Biochemist: The target is a bacterial ArsR family transcriptional regulator.

Target sequence: MTRTQTVTGDSGAGTPVPDPQEDDKLARLAKALGHPARIRIIRTLLRRRTCIGCDIVEEIGLAASTTSEHLRILKEAGLIIGEIARPRVCYSLDPTAAKPLMDFLRGIEAGNPPRLPE

Starting binder sequence: SSIEEMIRELEKELDEYIKRGFSPRLIRNLKKILREYRNEAVIEIIKGAIGLMLIMDEIRKRQ

In silico complex, binder last:
């Protein structure tokens, strides 16, 4: 059975319909960015134009296990990409992953805030 | 309350971004949202937005 778009006239279509998947994505991005250590990781990746590996542990100044946990959170939010560059794993930013949060800020500045949880 | 304390702390942090050259209108509207919604989900979103603003500020300084 194919999902069919309902095209019947809904003249109230200006109001956004709740989308739990979009809300979850925004919340996940916000949670990932709401920690000072994860901000430091992102700033380190921005400063180094190239993919970096184990150097990030040394630059962040946290225990290796703690740094790995922060990297996992950033990776699961889609903010960083890990790829294998033997002998190490190499991390880089995905610049498009923050777009929903950037659009959120732009909407708020313009006076058109996106839908927020009540 | 705990939510009131969270909001006050975020408002103080947001005020620092005016000094960094972010739009006063953006900062005012963020504060208005915090006070209007007064819930943990919106607080977490605003914390993430502040994190992104810090990153954007860093990018601008390097350009």
């Amino acid at each position: 059975m194919t999902r069919t778009q309902t095209v019947t006239g809904d003249s109230g279509a200006g109001t956004p319909v709740p989308d739990p998947q979009e809300d979850d994505k925004l919340a996940r991005l916000a949670k990932a960015l709401g920690h000072p250590a994860r901000i430091r990781i992102i700033r380190t990746l921005l400063r180094r134009r190239t993919c970096i590996g184990c150097d990030i542990v040394e630059e962040i100044g946290l225990a290796a296990s703690t740094t790995s946990e922060h990297l996992r959170i950033l990776k699961e939010a889609g903010l960083i990409i890990g790829e294998i560059a033997r002998p190490r794993v190499c991390y880089s930013l995905d610049p498009t992953a923050a777009k929903p949060l950037m659009d959120f800020l732009r909407g708020i500045e313009a006076g058109n805030p996106p839908r927020l949880p009540e | 309350s705990s939510i009131e304390e969270m909001i006050r702390e975020l408002e103080k942090e947001l005020d620092e971004y005016i000094k960094r050259g972010f739009s006063p209108r953006l900062i005012r509207n963020l504060k208005k949202i915090l006070r209007e919604y007064r819930n943990e989900a919106v607080i977490e979103i605003i914390k993430g937005a502040i994190g992104l603003m810090l990153i954007m500020d860093e990018i601008r300084k390097r350009q």

Structural biologist: The structures and the effects on binding are all computed predictions, not measurements.

Biochemist: The first trial is Glu58Asp. The binder's Glu58, in helix 3, forms a salt bridge with target Arg43. Tell me whether the change raises predicted binding.

Structural biologist: It does, and this becomes the working design. Asp58 keeps the salt bridge. The shorter side chain may hold its charge in place with less flexibility to lose, though the contacts alone don't explain the gain.

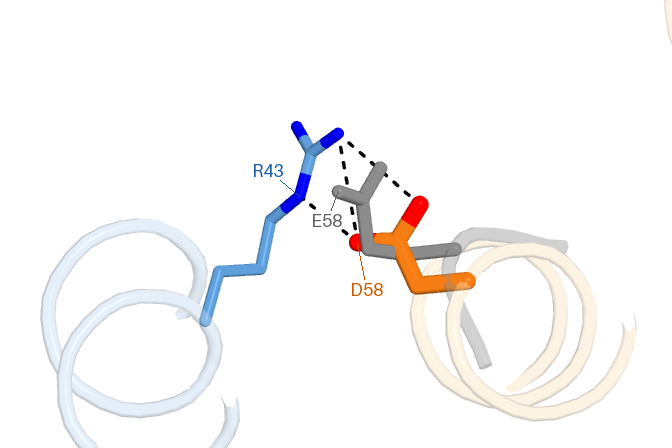
Glu58Asp beside target Arg43, with the old side chain gray, the new one orange and the target blue. Each close-up shows one of several predicted models, with close polar atoms joined by dashes; the text follows the consensus of the predictions, so the two can differ.

Biochemist: Binder Arg25 hydrogen-bonds to the target backbone at Glu109 and Ala110, Asn29 does so at Ile108, and Val42 touches target Leu116. Does a variant with Arg25Gln, Asn29Thr and Val42Ile outperform the working design?

Structural biologist: No, it is predicted to underperform badly, with no reliable placement on the target. Shortening both hydrogen-bond donors may put the target backbone out of reach, but the three changes can't be separated.

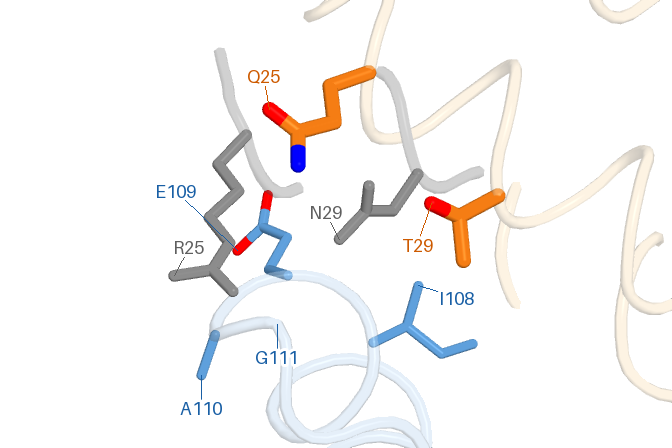
Asn29Thr and Arg25Gln with target Ile108, Glu109, Ala110 and Gly111.

Biochemist: Would ordering Asn29Thr with Ile55Gly and Ile59Leu give me a better binder? The original residues contact target Ile108, Ile42 and Leu46, respectively.

Structural biologist: No, a far worse one is expected, and how it would dock is unclear. Glycine removes a hydrophobic side chain and tends to loosen helices, so it is a plausible contributor.

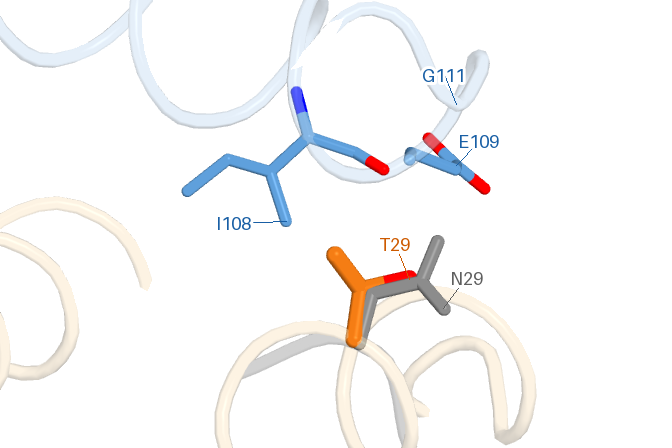
Asn29Thr laid onto the earlier design's pose, near target Ile108, Glu109 and Gly111.

Biochemist: Binder Ala41 rests on target Pro117, Ile55 on target Ile42, and Asp58 pairs with target Arg43. Is binding lower or higher after Ala41Val, Ile55Tyr and Asp58Pro?

Structural biologist: Much lower in the prediction, which yields no trustworthy complex. Proline removes the charge for the salt bridge and probably distorts helix 3, while tyrosine may be too bulky.

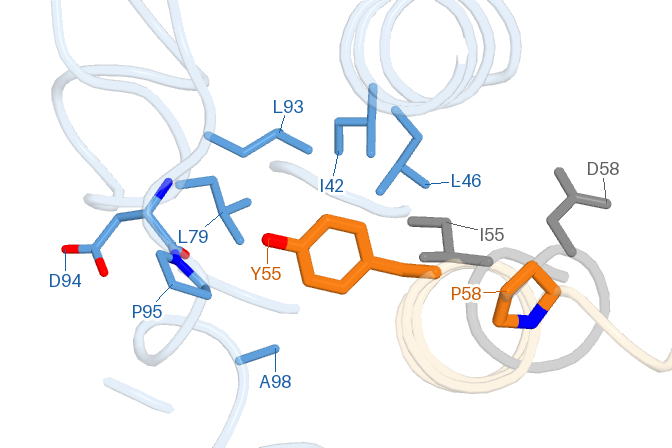
Ile55Tyr and Asp58Pro overlaid on the earlier pose, with target residues including Ile42, Leu46 and Leu93.

Biochemist: Would Ile33Phe, Arg38Glu and Leu54Glu make the binder better? Its Ile33 touches target Ile108 and Leu116, Arg38 has no consistent partner, and Leu54 lies against target Arg43.

Structural biologist: Probably, yes. Predicted binding improves, and all three join the working design. Phe33 keeps the old contacts and reaches target Phe104, Pro113 and Pro114. Glu54 adds a salt bridge to Arg43, while Glu38 stays unengaged. Elsewhere, binder Leu30 gains target Phe104 and Asn29 bonds to the backbone of target Glu109, though contacts with target Pro117 go. The ring probably fills a hydrophobic hollow and the acid complements the arginine, but neither can take sole credit.

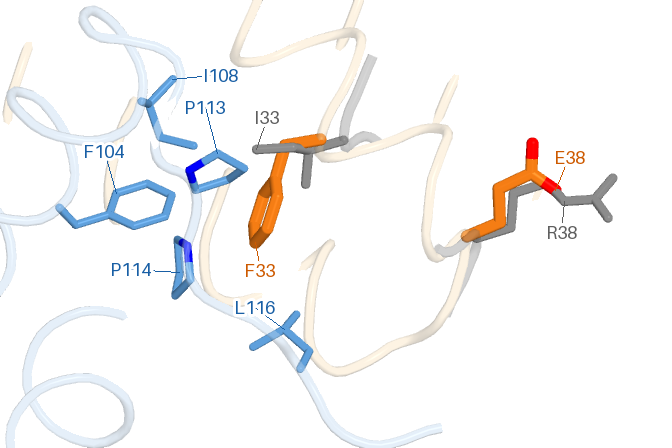
Ile33Phe and Arg38Glu with target Phe104, Ile108, Pro113, Pro114 and Leu116.

Biochemist: Near the binder's C-terminus, Arg62 leans on target Leu46 and Arg47. Tell me whether Arg62Asn raises binding.

Structural biologist: It doesn't; predicted binding is flat, so Arg62 stays. Asn62 makes no lasting contact. Perhaps this edge contributes little, or losing the packing is offset by removing a positive charge near Arg47.

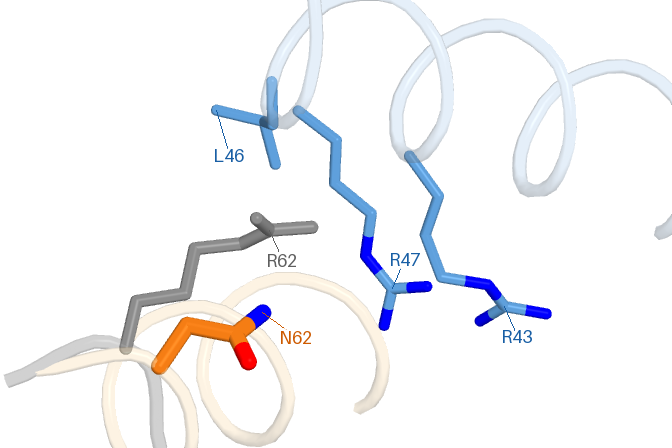
Arg62Asn with target Arg43, Leu46 and Arg47.

Biochemist: Gly48, in the binder's helix 3, just grazes target Ala30, Leu33, Gly34 and Leu101. Does Gly48Met outperform the working design?

Structural biologist: No, it falls far behind in predicted binding, and no dependable bound arrangement emerges. The helix probably passes so close to the target here that methionine has no room.

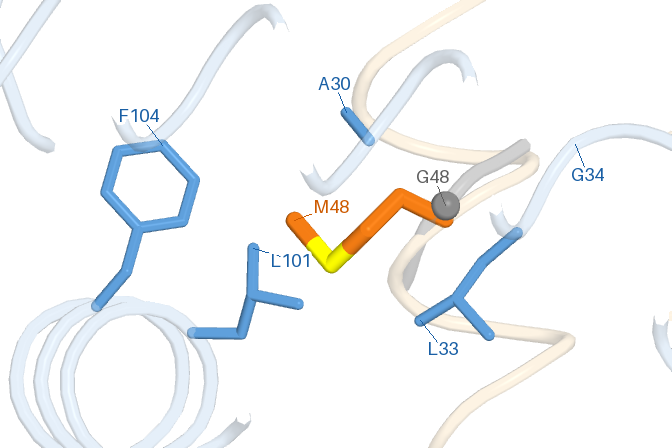
Gly48Met among target Ala30, Leu33, Gly34, Leu101 and Phe104.

Biochemist: Binder Asn29 bonds to the target backbone at Ile108 and Glu109, Ile45 touches target Phe104 and Leu116, and Ala49 brushes target Leu101, Phe104 and Leu105. Would ordering Asn29Pro, Ile45Asp and Ala49Asn get me a better binder?

Structural biologist: No, a much worse one by prediction, with its position unresolved. Proline could disrupt helix 2, and the other changes put polar groups against a hydrophobic surface. Any of them might be responsible.

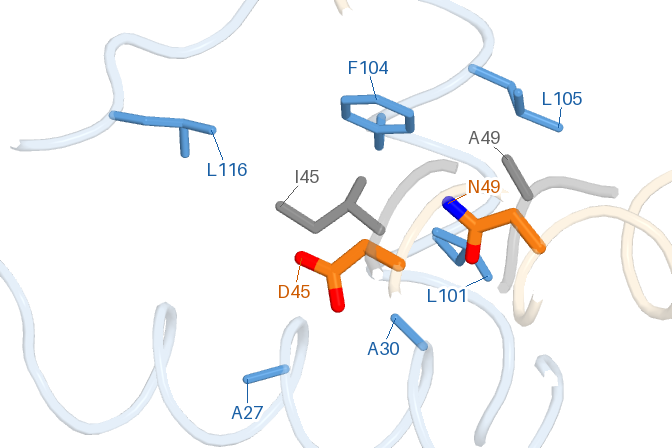
Ala49Asn and Ile45Asp laid onto the earlier pose, near target Leu101, Phe104, Leu105 and Leu116.

Biochemist: Is binding lower or higher after Tyr37His, Glu44Leu and Gly51His? Binder Tyr37 lies against target Leu116 and hydrogen-bonds to its backbone. Glu44 skims target Ala30, and Gly51 skims target Leu33 and Ile39.

Structural biologist: Far lower, as modelled. His37 lets go of Leu116, as does binder Val42. Leu44 still only skims Ala30, and His51 presses on Ile39. A weakened hold on the target's tail may explain the drop, though crowding at position 51 could contribute.

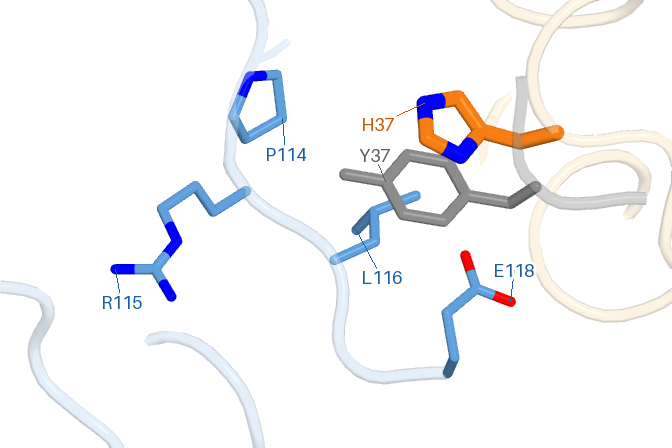
Tyr37His with target Pro114, Arg115, Leu116 and Glu118.

Biochemist: Binder Leu52 nestles among target Leu33, Leu101, Met102 and Leu105. Would Leu52Val make the binder better?

Structural biologist: Probably not; it looks far worse in the prediction. Val52 keeps Leu101 and Leu105 but loses Leu33 and Met102. This pocket seems to need leucine's reach, and valine is also less favorable in a helix.

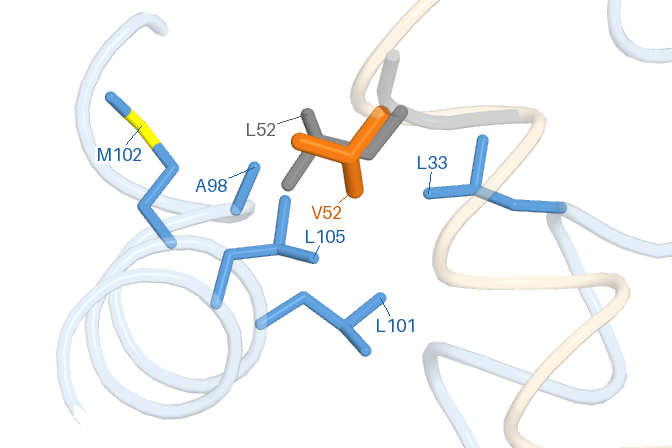
Leu52Val among target Leu33, Ala98, Leu101, Met102 and Leu105.

Biochemist: Back at binder Gly48, with its faint contacts to target Ala30, Leu33, Gly34 and Leu101, tell me whether Gly48Leu raises binding.

Structural biologist: It doesn't; it sharply lowers predicted binding and leaves the docking uncertain. Leucine and methionine both suit hydrophobic surroundings, so their shared result points to a lack of space.

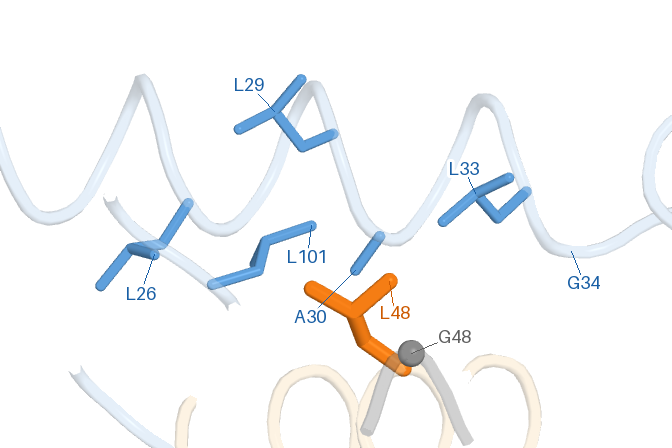
Gly48Leu with target Leu26, Leu29, Ala30, Leu33, Gly34 and Leu101.

Biochemist: Next door, binder Ala49 lightly touches target Leu101, Phe104 and Leu105. Does Ala49Leu outperform the working design?

Structural biologist: No, it is predicted to underperform. Leu49 sits more firmly on those residues, and helix 3 gains other contacts. In helix 2, however, Arg25, Leu26 and Leu30 lose their packing against target Glu109, Ile108 and Phe104, respectively. The added bulk may wedge that helix away.

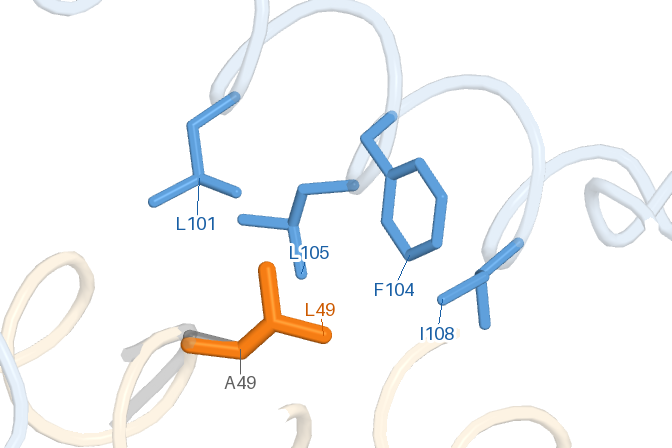
Ala49Leu with target Leu101, Phe104, Leu105 and Ile108.

Biochemist: Binder Ile55 sits against target Ile39 and Ile42. Would ordering Ile55Tyr alone give me a better binder than I have now?

Structural biologist: No, the prediction is a far worse binder with no settled position on the target. Tyrosine's large ring and polar hydroxyl probably don't fit this compact, nonpolar site.

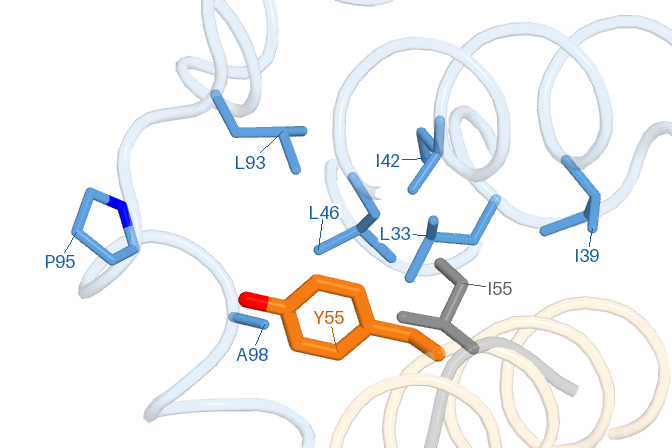
Ile55Tyr with target residues including Leu33, Ile39, Ile42 and Leu46.

Biochemist: Binder Phe33 contacts target Phe104, Ile108, Pro113, Pro114 and Leu116. Is binding lower or higher after Phe33Leu?

Structural biologist: Lower, by prediction. Leu33 on the binder retains only Phe104 and Leu116, and neighboring helix 2 contacts go too, including Asn29's bond to target Glu109. That suggests the ring matters because it spans the target's helix and tail.

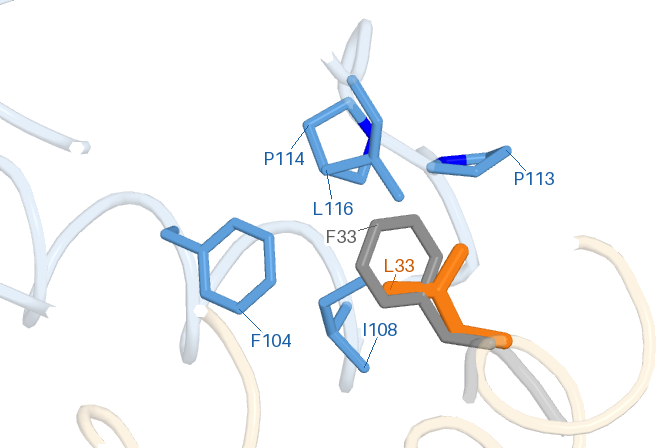
Phe33Leu with target Phe104, Ile108, Pro113, Pro114 and Leu116.

Biochemist: Would Asn29Thr, Leu30Phe and Ile45Glu improve the binder? Asn29 bonds to target Ile108 and Glu109, Leu30 touches target Phe104, Leu105 and Ile108, and Ile45 touches target Phe104 and Leu116.

Structural biologist: Probably not; computed binding looks much worse, and the complex is too uncertain to read contacts from. Burying glutamate beside Phe104 would be costly, although crowding at position 30 or lost hydrogen bonds at 29 could also matter.

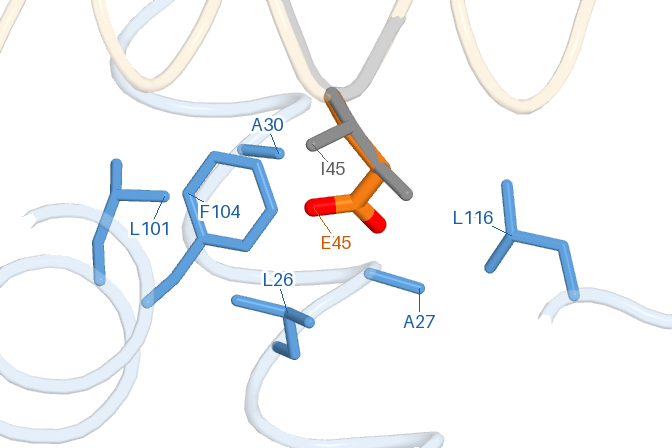
Ile45Glu overlaid on the earlier pose, near target Ala30, Leu101, Phe104 and Leu116.

Biochemist: Phe33Gly removes the binder's ring from between target Phe104 and Ile108 and the tail residues Pro113, Pro114 and Leu116. Does it outperform the working design?

Structural biologist: No, it is expected to do far worse, and no convincing docking is found. Glycine offers none of the packing that leucine partly preserves, and it may destabilize helix 2 as well.

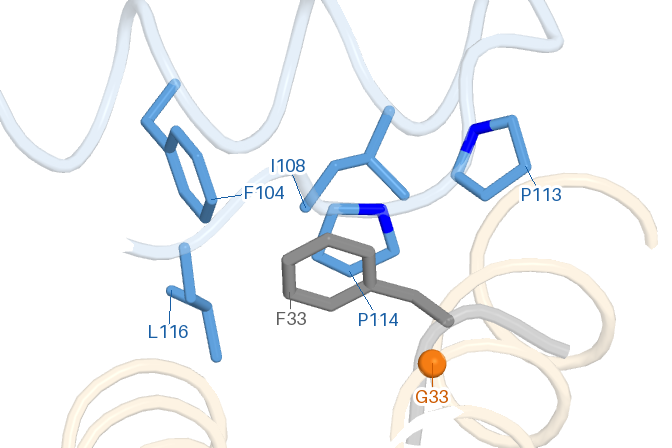
Phe33Gly with target Phe104, Ile108, Pro113, Pro114 and Leu116.

Biochemist: Binder Asn29 holds the backbone of target Ile108 and Glu109, Val42 touches target Leu116, and Glu44 grazes target Ala30. Would ordering Asn29Met, Val42Phe and Glu44Ile give me a better binder?

Structural biologist: No, a worse one is predicted. Met29 touches Ile108 but loses the hydrogen bonds, and Ile44 meets target Lys31. Phe42 contacts target Phe104, Pro114 and Leu116, while binder Phe33 trades Phe104 and Leu116 for target Gly111 and Asn112. The two binder rings may be competing for one space.

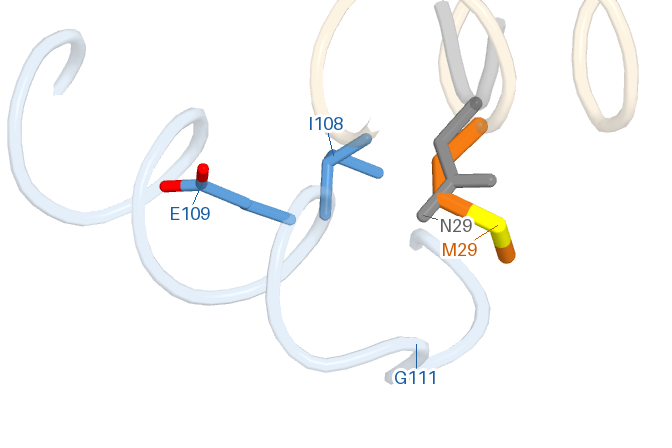
Asn29Met beside target Ile108, Glu109 and Gly111.

Biochemist: Binder Ser23 hydrogen-bonds to target Glu109, Leu30 lies on target Phe104, Leu105 and Ile108, and Leu52 fills the pocket by target Leu33 and Met102. Is binding lower or higher after Ser23Gln, Leu30Val and Leu52Gly?

Structural biologist: Predicted binding is much lower, with no clear binding mode. Since even valine at position 52 is costly, emptying that pocket could be enough, though the other changes may add to it.

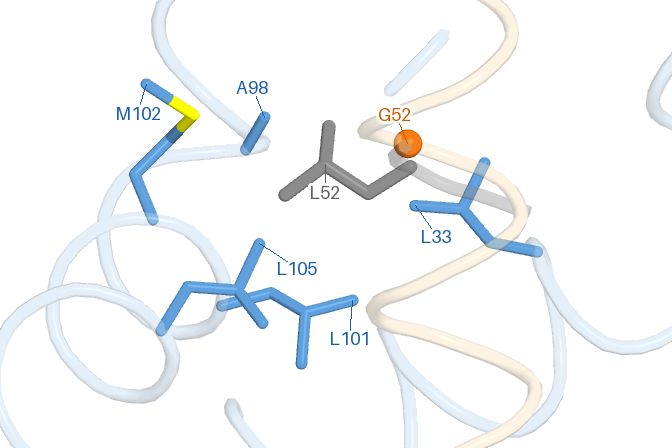
Leu52Gly laid onto the earlier pose, among target Leu33, Ala98, Leu101, Met102 and Leu105.

Biochemist: Would Ile55Leu, where the isoleucine contacts target Ile39 and Ile42, make the binder better?

Structural biologist: Probably not; predicted binding looks unchanged, so Ile55 stays. Leu55 keeps the same partners, although binder Met56 loses touch with target Met102. The site apparently accepts another aliphatic side chain of the same size.

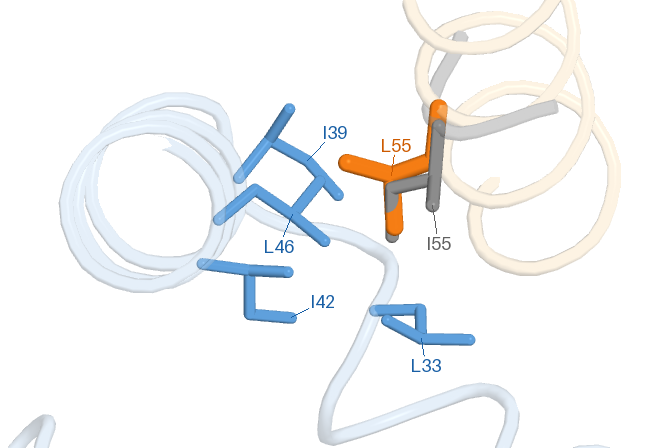
Ile55Leu with target Leu33, Ile39, Ile42 and Leu46.

Biochemist: Which design is best overall?

Structural biologist: The one carrying Glu58Asp, Ile33Phe, Arg38Glu and Leu54Glu. It is predicted to bind far better than the starting design, and its interface is modelled with confidence.

Its sequence: SSIEEMIRELEKELDEYIKRGFSPRLIRNLKKFLREYENEAVIEIIKGAIGLMEIMDDIRKRQ

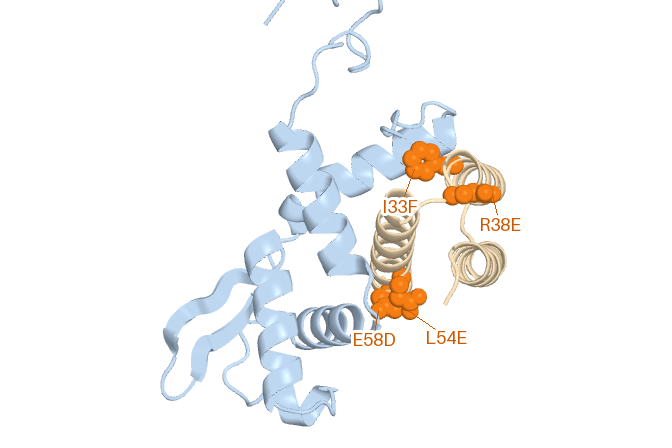
The whole final complex, with the target pale blue, the binder pale orange and side chains that differ from the start as orange spheres.

Biochemist: So what does this target want from a binder?

Structural biologist: The predictions favor a closely fitted hydrophobic center. On the binder, that means an aromatic Phe33 reaching from target Phe104 and Ile108 to the tail, a full-length Leu52 in the pocket by target Leu33 and Met102, and isoleucine or leucine at 55. Binder Leu26, Leu30, Val42 and Ile45 complete that surface, though no trial isolates them.

Around it, they favor matched polar groups: binder Glu54 and Asp58 facing target Arg43, Ser23 bonding to target Glu109, and Arg25, Asn29 and Tyr37 bonding to the target backbone. Of these, only Asp58 is supported by a single change. Binder position 62 appears more forgiving.

They disfavor bulk at binder Gly48 and Ala49, smaller side chains at 33 or 52, and tyrosine at 55. Variants with proline in a helix or an acid at 45 also fare badly, though always alongside other changes. A light contact doesn't necessarily mean spare room, and filling it can cost packing elsewhere.